Limonene-1,2-epoxide hydrolase (from Acidimicrobiia), target sequence: MVRPMGSDQDSERLVRDFCDAFVAHDAEALRPFLADDVVYHNIPMDAVEGVDATIAFLAGFLAMCDKLEFDIRHLVARGDVVLTERVDTFTIGQVVAPLPVMGAFEITGGKISAWRDYFDMAQVTKLFASEGAG
Minibinder, starting design: SLYEEFERRGPKSREEVREFGKEQMEKYKEEVEKYVGSDDADEVVEKLYFFLLAFILFIYKELKRQQ

Folding the sequences together gives this model.
Amino acid sequence: MVRPMGSDQDSERLVRDFCDAFVAHDAEALRPFLADDVVYHNIPMDAVEGVDATIAFLAGFLAMCDKLEFDIRHLVARGDVVLTERVDTFTIGQVVAPLPVMGAFEITGGKISAWRDYFDMAQVTKLFASEGAG
Amino acid sequence: SLYEEFERRGPKSREEVREFGKEQMEKYKEEVEKYVGSDDADEVVEKLYFFLLAFILFIYKELKRQQ
């Protein structure tokens, strides 16, 4: 079975353009990339289902920082699946915080239908649990 | 911005940081409510809260480091 090379390239282009669109700092600019029934899952927490809820989450997230930039270090696209190794840097005033992220994207009908980000959130959880105990 | 609000407010204790976080979360819930209804907004905000706490902690540590 031969997979068309064009579908890999189309998938890669979609995900690269999606990641680059965060520079606009406007959640509505992200909406055209997302399927109506997208599932957005930051793995340390429960998934967000549907494009409206996903855009709402991203709008709230973008409102919390001055800038969010995705730096794709490696990308592998095969058919309707794209895997990325990224460093996502968020800027909050004088704070510049890089976050290493592994992302998986599934594409349906030329739009992202699943987006899973894997990263380490345990340190934040520990700090607030310890603060609550004090 | 969140940084500027935290710096202006100047919380000095863990308790004041928590109160600041609660107040900011209400602001971000209002942003979320522009896109979804109030019940759906609560679900979205719950997932945002961990990022808000992380960002506040980063700001707190940065301001302390500058001392």
């Amino acid at each position: 079975m031969v997979r068309p090379m064009g579908s890999d390239q189309d998938s890669e282009r979609l995900v690269r353009d999606f990641c680059d669109a965060f520079v606009a700092h406007d959640a509505e600019a992200l909406r055209p990339f997302l399927a109506d029934d997208v599932v957005y899952h930051n793995i340390p927490m429960d998934a967000v289902e549907g494009v409206d809820a996903t855009i709402a989450f991203l709008a709230g997230f973008l409102a919390m920082c001055d800038k969010l930039e995705f730096d794709i270090r490696h990308l592998v696209a095969r058919g309707d699946v794209v895997l990325t190794e990224r460093v996502d840097t968020f800027t909050i005033g004088q704070v510049v915080a890089p976050l290493p992220v592994m992302g998986a994207f599934e594409i349906t009908g030329g739009k992202i239908s699943a987006w899973r980000d894997y990263f380490d959130m345990a340190q934040v959880t520990k700090l607030f649990a310890s603060e609550g105990a004090g | 911005s969140l940084y500027e609000e935290f710096e202006r407010r100047g919380p000095k204790s863990r308790e004041e940081v928590r109160e600041f976080g609660k107040e900011q979360m209400e602001k971000y819930k209002e942003e979320v409510e522009k896109y979804v209804g109030s019940d759906d907004a609560d679900e979205v905000v719950e997932k945002l809260y961990f990022f808000l706490l992380a960002f506040i902690l980063f700001i707190y540590k940065e301001l302390k480091r500058q001392q």

The target belongs to an enzyme family that opens an epoxide ring by adding water. The surface addressed here is mostly nonpolar. Target helices contribute A53, I55, A56, F57, A59, G60, F61 and M64, with M121, V124, L127 and F128 further along the chain; strands add F90, I92 and V95, and loops add M45, V48 and F119. Acidic and polar groups interrupt this surface, among them E28, D46, D52, Q94 and E131.

The binder is a bundle of three helices. In the starting design, helix 1 places Y3 against target I92, G93, Q94 and V95. Helix 2 carries Y28, E31, V32 and Y35 along the target helix that runs from D52 to M64. Helix 3 supplies most of the remainder, including V44, K47, L48, F51, F55 and I59. Both the structures and the effects on binding described below are computed, not measured; they are plausible, but they remain predictions.

The first step combines R18K and Y35F in helix 2 with F51S and I59N in helix 3. In the starting design, R18 lies against target E131, Y35 against E28, I55, A56 and A59, F51 against N42, M45, F57, F61 and F119, and I59 against I92. The combination is predicted to be strongly deleterious, and the starting design is kept. The modelled complex is too uncertain to assign new contacts. One likely contributor is F51S, which swaps a large aromatic ring for a small polar group among nonpolar target residues, but the step does not isolate it.

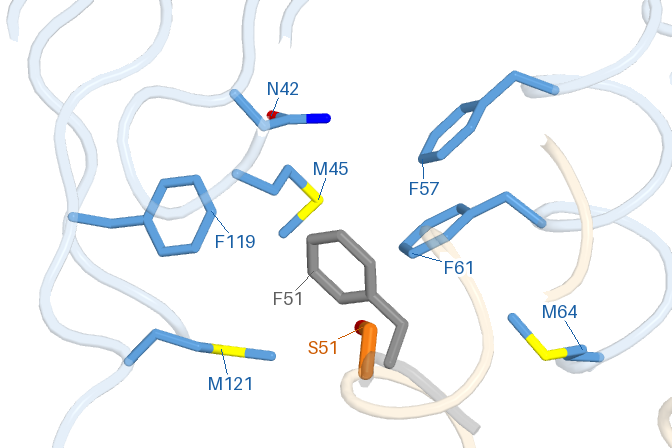
Close-up of F51S, with the variant laid onto the earlier design's pose: the old side chain is gray, the new one orange, and target residues N42, M45, F57, F61, M64, F119 and M121 are blue. Only one of the repeated predictions is pictured each time, with dashes for its possible hydrogen bonds; the discussion ignores those that don't recur across predictions.

The next step joins V32W + F55K + I59F. V32, in helix 2, touches target A56; F55, in helix 3, sits among F61, M64, F90 and I92; I59, one turn further on, meets I92. The calculation strongly disfavors this set, so nothing is carried forward. Again no reliable placement emerges for the new side chains. A plausible reason is the positive charge that F55K brings into a nonpolar cluster, though either added ring could also contribute.

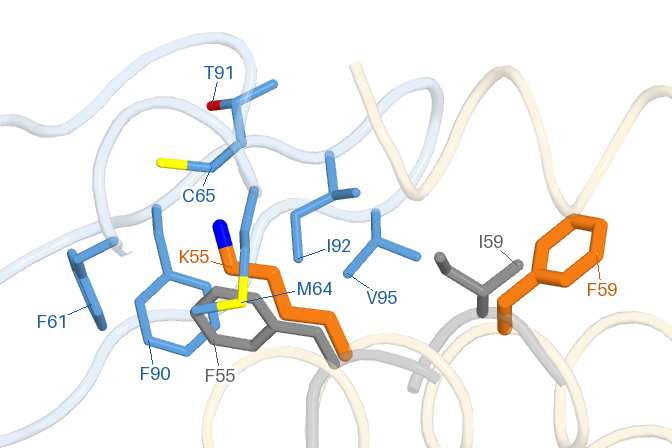
Close-up of F55K and I59F, with the variant laid onto the earlier design's pose, near target residues F61, M64, C65, F90, T91, I92 and V95.

Y3W + Y35D + F51Y + F55T follows, touching all three helices. Y3 covers target I92 to V95, Y35 lies beside E28 and the nearby I55, A56 and A59, and F51 and F55 fill the nonpolar area around F61. A large predicted loss results, and the starting design remains the best design so far. The model gives no trustworthy contacts for the variant. Y35D may be partly responsible, since it sets a negative charge near the target's own E28, but the four effects cannot be separated.

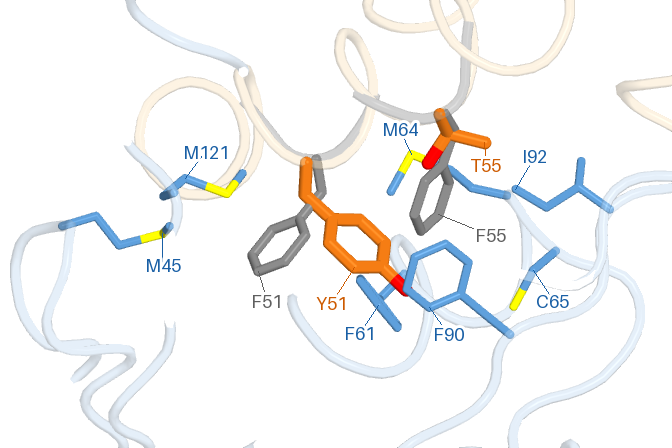
Close-up of F51Y and F55T, with the variant laid onto the earlier design's pose, near target residues M45, F61, M64, C65, F90, I92 and M121.

In the following step, Y3F in helix 1 is paired with V44I and E62L in helix 3. V44 touches target A53 and F57, E62 touches V95, and Y3 has the contacts already given. The predicted effect is neutral, and the substitutions are not kept. F3 retains the tyrosine's contacts, I44 also reaches A56, and L62 adds Q94. Elsewhere, V36 loses D52 and I59 shifts from I92 to V95. The preserved contacts of F3 suggest that the tyrosine hydroxyl matters little here.

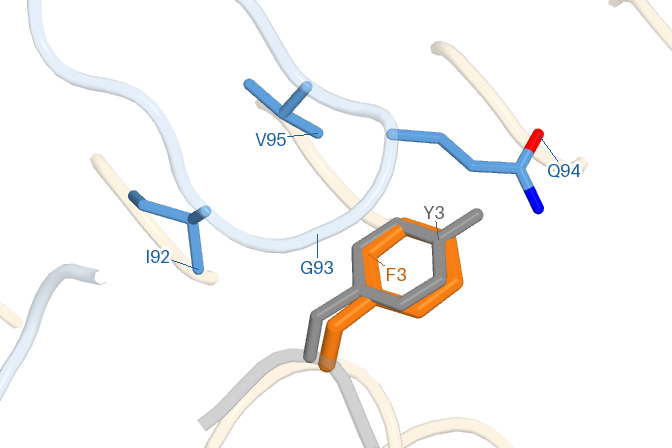
Close-up of Y3F beside target residues I92, G93, Q94 and V95.

L2F + Y3V + Y35L + K47L comes next. L2, at the start of helix 1, has only marginal contact with target M64 and I92. K47, in helix 3, lies along D46, A47, V48 and F57, while Y3 and Y35 hold their usual places. This variant ranks far worse and is dropped. Its pose is not dependable enough to show what the new residues touch. Y3V offers a possible reason, because valine has neither the size nor the aromatic ring of tyrosine.

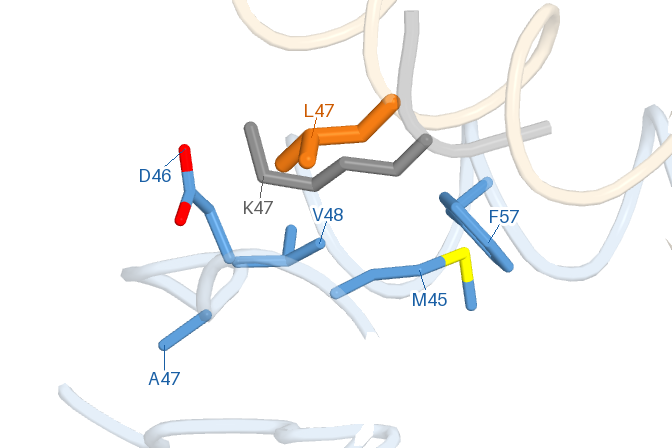
Close-up of K47L, with target residues M45, D46, A47, V48 and F57.

The next combination is Y28L in helix 2 with V44I and F50P in helix 3. Y28 packs against target A63 and M64, V44 against A53 and F57, and F50 only grazes M121 and V124. The set is predicted to be beneficial, and all three substitutions are carried forward. L28 now meets G60 and M64, I44 adds A56, and P50 rests on F128; K47 gains a hydrogen bond to the backbone of A47 but loses V48. The extra nonpolar contact of I44 may help, yet V44I also appears in the earlier neutral step, so the gain cannot be assigned to it.

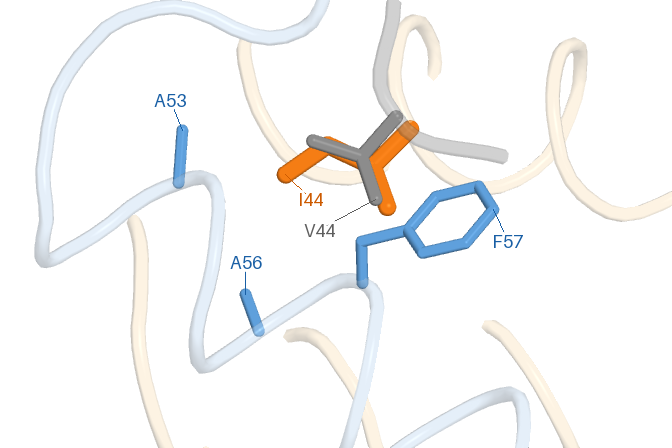
Close-up of V44I beside target residues A53, A56 and F57.

On this new background, K47R + F51Q + F55Y changes three positions in helix 3. K47 bonds to the backbone of target A47 and packs on F57; F51 touches M45, F61 and F119; F55 touches F61, M64, F90 and I92. The predicted effect is strongly negative, and the best design so far stands. R47 keeps the hydrogen bond but not the F57 contact, Q51 meets F61 and M64 while losing M45 and F119, and Y55 loses F61. The likely reason is weaker nonpolar packing around F61, where polar groups replace or extend the phenylalanines.

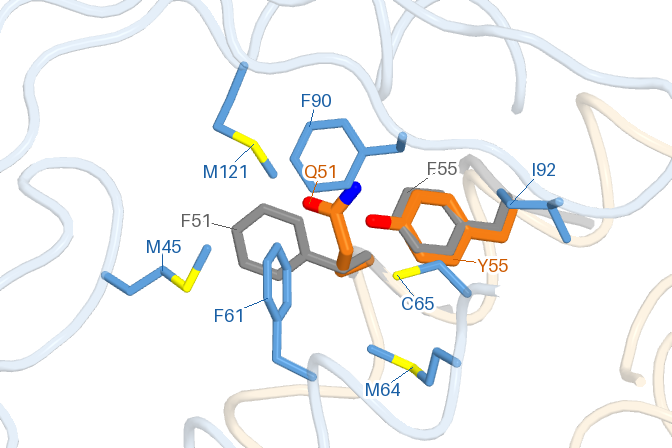
Close-up of F55Y and F51Q near target residues M45, F61, M64, C65, F90, I92 and M121.

E31I + Y35H + L48I spans helices 2 and 3. E31 lies loosely near target A59, G60 and A63, Y35 packs by E28, I55, A56 and A59, and L48 covers F57, G60 and F61. The calculation finds no meaningful change, and the substitutions are left out. I31 packs on A59. H35 gives up I55 but forms a hydrogen bond with E28, and I48 exchanges F61 for M64. Histidine's ability to pair with an acidic residue may help offset the smaller ring.

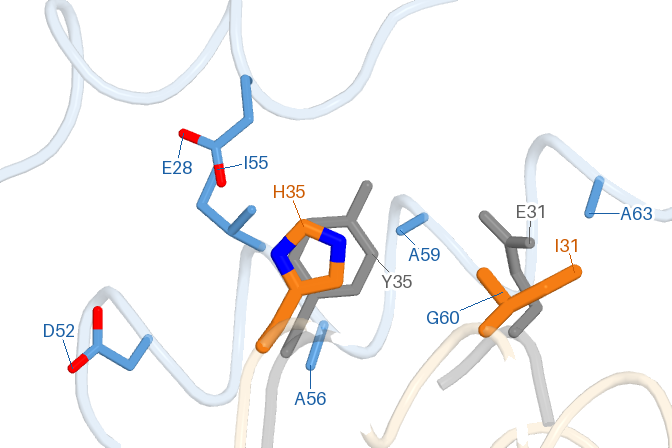
Close-up of Y35H and E31I, with target residues E28, D52, I55, A56, A59, G60 and A63.

A further step makes L2F in helix 1, R18Q in helix 2 and E62D near the end of helix 3. L2 now packs on target I92, R18 no longer has a lasting contact with the target, and E62 packs on V95. The variant ranks worse and is not adopted. F2 hovers near M64 and I92 without settling firmly, Q18 still makes no stable contact, and D62 keeps V95. These small differences do not really explain the predicted loss.

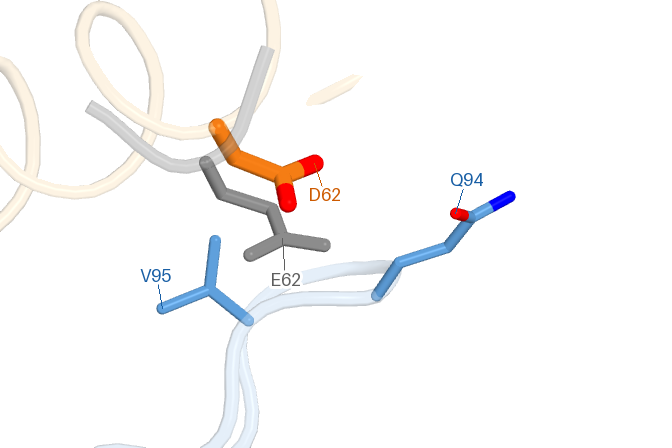
Close-up of E62D beside target residues Q94 and V95.

Y3W + K47L + L52A returns to the tyrosine in helix 1 and to two positions in helix 3. Y3 spans target I92 to V95, K47 combines its bond to the A47 backbone with packing on F57, and L52 touches M64. The outcome is predicted to be neutral, so the best design so far is unchanged. W3 covers the same residues as Y3, and A52 still reaches M64. L47 gives up the hydrogen bond but packs on M45, D46 and F57, an exchange of polar for nonpolar contact that may roughly balance.

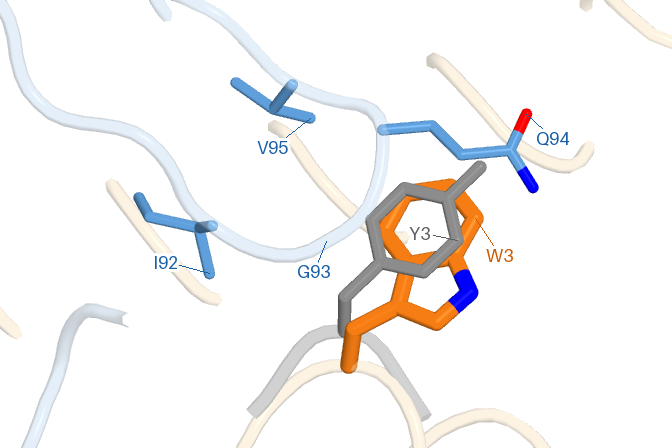
Close-up of Y3W beside target residues I92, G93, Q94 and V95.

R14E in helix 2 then joins V45A, K47L and L52G in helix 3. R14 has slight contact with target S130 and E131, V45 has none that persists, and K47 and L52 are placed as before. This set is disfavored by the calculation and is discarded. E14 and A45 make no steady contact, L47 again packs on M45, D46 and F57, and G52 is left with only a faint touch on M64, although L48 now reaches that methionine. Losing the whole side chain at position 52 is a possible cause, given that alanine there keeps its M64 contact in the preceding neutral step.

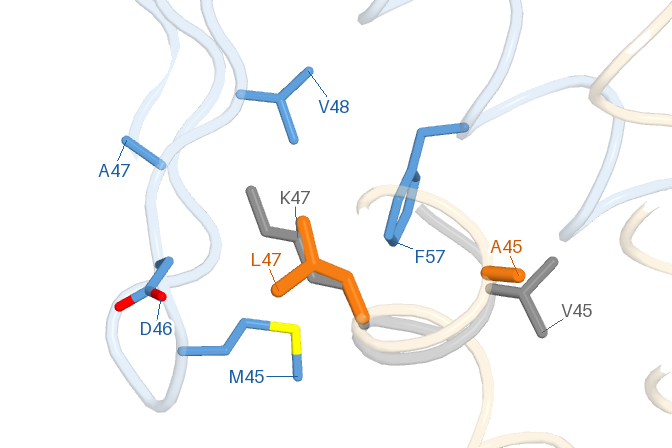
Close-up of K47L and V45A, with target residues M45, D46, A47, V48 and F57.

R14I + L48R + F58I is the next set. R14 lies at the margin by target S130 and E131, L48 packs on F57, G60 and F61, and F58, in helix 3, packs on V95 and A97. A large predicted loss follows, and none of the three is retained. The new arrangement cannot be modelled with confidence. L48R probably contributes by putting a charged side chain against nonpolar target residues, but it is not tested alone.

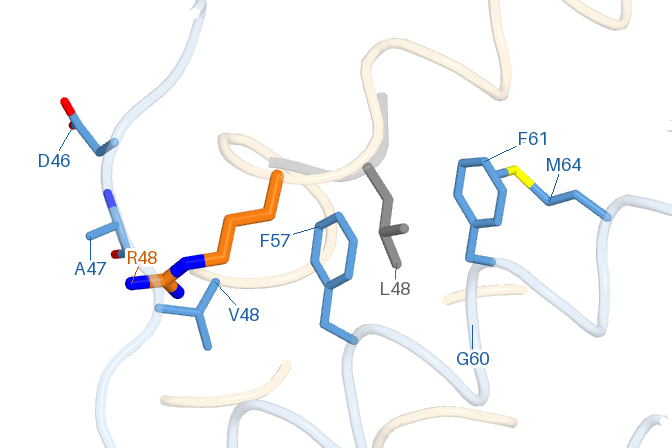
Close-up of L48R, with the variant laid onto the earlier design's pose, near target residues D46, A47, V48, F57, G60, F61 and M64.

V32A in helix 2 is combined with K47L, L57F and F58A in helix 3. V32 has weak contact with target A56 and G60, K47 holds the A47 backbone and F57, L57 brushes L127, and F58 packs on V95 and A97. The combination ranks better, and all four substitutions join the best design so far. L47 packs on M45, D46 and F57, while F57 of the binder settles on target F128. A32 and A58 touch only lightly, at A56 and V95. Added nonpolar contact at positions 47 and 57 is a reasonable explanation, but the step does not divide the credit.

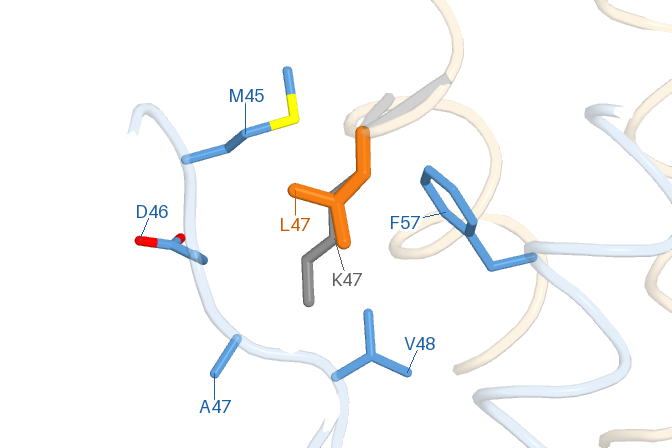
Close-up of K47L beside target residues M45, D46, A47, V48 and F57.

E31N + F55R + F57Y starts from that improved design. E31 packs on target A59, F55 on F61, M64, F90 and I92, and the binder's F57 on F128. The substitutions are predicted to be deleterious and are not carried forward. N31 makes only weak contact with A59 and G60, whereas R55 and Y57 touch the same target residues as their predecessors. Contact alone therefore does not account for the loss; the charge of R55 in nonpolar surroundings is one possible reason.

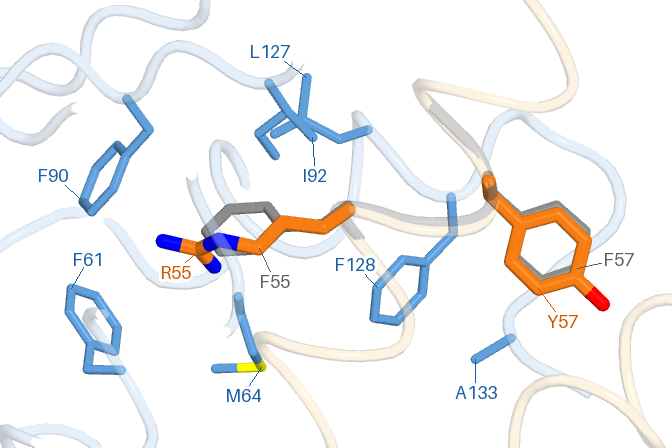
Close-up of F55R and F57Y near target residues F61, M64, F90, I92, L127, F128 and A133.

Another step brings together S1Y at the N-terminus, K12L in the loop after helix 1, R14N in helix 2 and F51K in helix 3. S1 lies near target D66, K12 makes no steady contact, R14 skims E131 and G132, and F51 packs on M45, F61, F119 and V124. The calculation strongly disfavors the result, and the earlier design is retained. K51 forms hydrogen bonds with Y40 and N42 and a salt bridge with D117, and N14 packs on L127. Even so, L2 loses M64, V36 loses A53 and P50 loses M121. The new polar contacts may not repay the cost of replacing an aromatic side chain with a charged one.

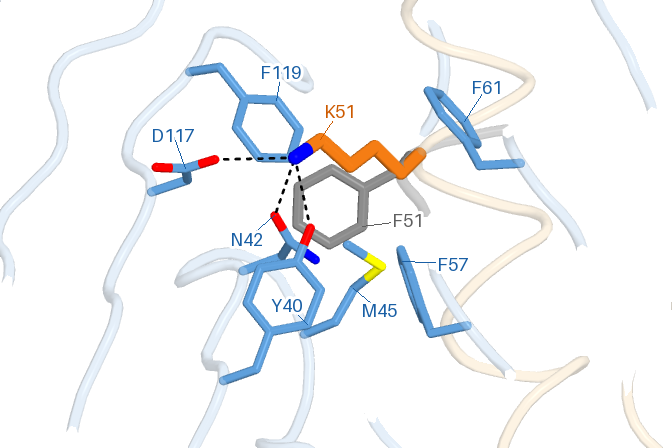
Close-up of F51K, with the old binder laid onto the new pose, near target residues Y40, N42, M45, F57, F61, D117 and F119.

L2F + R14E + E31L changes helices 1 and 2. L2 packs on target M64 and I92, R14 barely meets E131 and G132, and E31 packs on A59. The predicted effect is neutral, and the best design so far does not change. F2 keeps M64 but not I92, E14 has no lasting contact, and L31 stays on A59; Y3 loses Q94, Y35 loses E28 and V36 loses A56. The retained A59 contact suggests that position 31 does not need a charge.

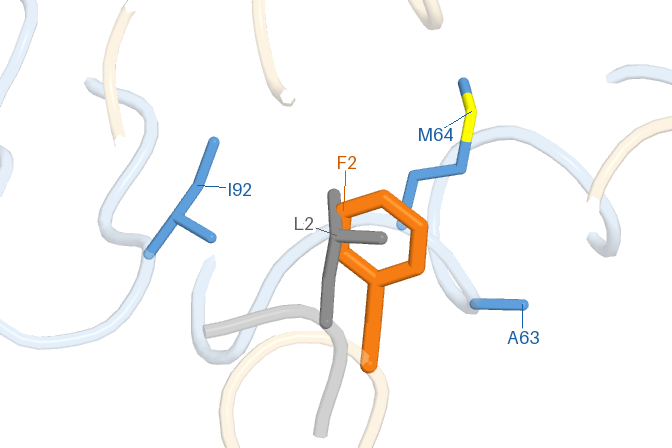
Close-up of L2F beside target residues A63, M64 and I92.

L28Y in helix 2 is then joined by L48Q and E62Y in helix 3. L28 packs on target G60 and M64, L48 on F57, G60, F61 and M64, and E62 on V95. The substitutions are predicted to leave binding about level, and they are set aside. Y28 meets A63 and M64, and Y62 adds Q94. Q48 loses G60 and F61 but hydrogen-bonds to the backbone of F57, which may partly compensate. R14 gains a bond to the backbone of F128, while Y35 loses E28 and F55 loses F61.

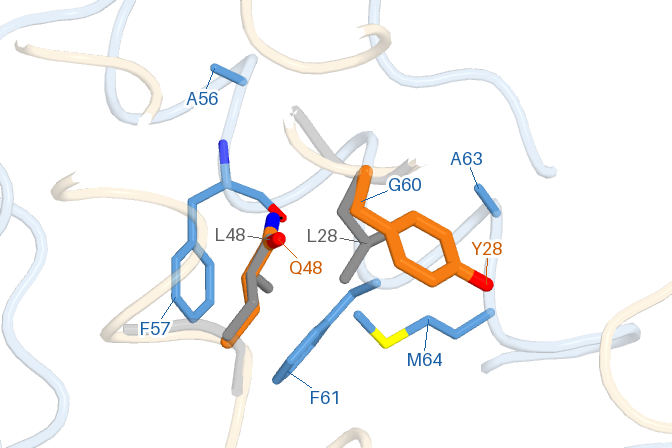
Close-up of L48Q and L28Y, with target residues A56, F57, G60, F61, A63 and M64.

L2F + R9K + E31L + K61R affects all three helices. L2 and E31 have the contacts just described, while R9 in helix 1 and K61 in helix 3 have no steady contact with the target. The calculation ranks this variant about equal to the best design so far, which is kept. F2 holds M64 but not I92, L31 holds A59, and K9 remains free of the target. R61 forms a hydrogen bond to the backbone of L127, yet Y3 loses Q94, Y35 loses E28 and V36 loses A56. Gains and losses of contact may simply offset each other.

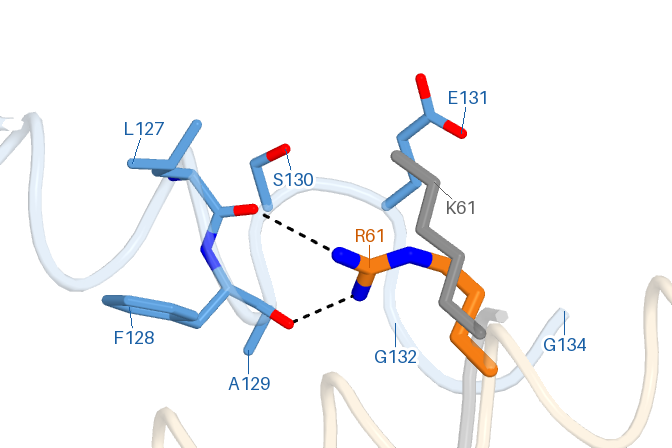
Close-up of K61R near target residues L127, F128, A129, S130, E131, G132 and G134.

The overall best design carries Y28L + V44I + F50P + V32A + K47L + L57F + F58A and is predicted to bind better than the start: SLYEEFERRGPKSREEVREFGKEQMEKLKEEAEKYVGSDDADEIVELLYPFLLAFIFAIYKELKRQQ

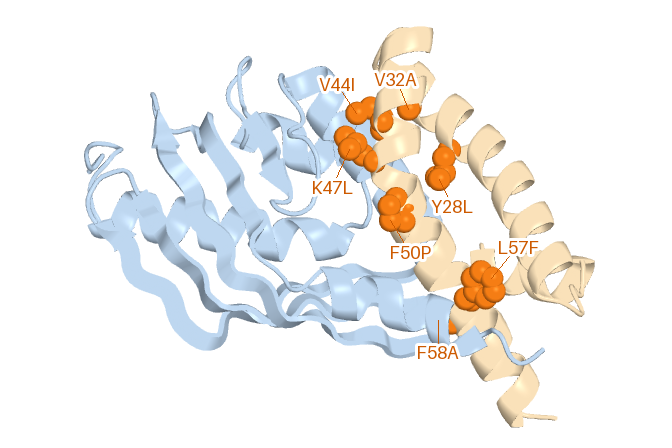
The whole final complex, with the target in pale blue, the binder in pale orange, and the side chains that differ from the start shown as orange spheres.

Taken together, the predictions favor a binder that presents a broad nonpolar face from helix 3. F51 and F55 appear to be its center, packing around target M45, F61, M64, F90, I92, F119 and V124. Every replacement tried at either position, whether small, polar, charged or tyrosine, falls in a step that ranks worse, though always alongside other changes. Keeping phenylalanine at both is the cautious choice. I59, against I92, also has no tolerated replacement on record, but the evidence is equally mixed.

Around this center, position 44 suits valine or isoleucine, and position 47 accepts leucine against M45, D46 and F57. K47L occurs in steps with every kind of outcome, so it is compatible with a gain rather than proven to cause one. At position 48, leucine, isoleucine and glutamine all appear acceptable, while arginine appears only in a strongly disfavored set. Position 52 seems to need at least a small side chain near M64: alanine is tolerated, and glycine is doubtful. A phenylalanine at position 57 can use target F128.

On helix 1, position 3 favors an aromatic residue over I92 to V95; phenylalanine and tryptophan can each match tyrosine, whereas valine appears only in a large predicted loss. On helix 2, position 35 sits beside acidic E28. Tyrosine is kept in the best design and histidine is tolerated, while the steps containing phenylalanine, leucine or aspartate all rank far worse. Position 31 accepts glutamate, isoleucine or leucine near A59. Above all, the predictions advise against placing charge among the target's nonpolar residues, even when, as with F51K, the new side chain finds polar partners.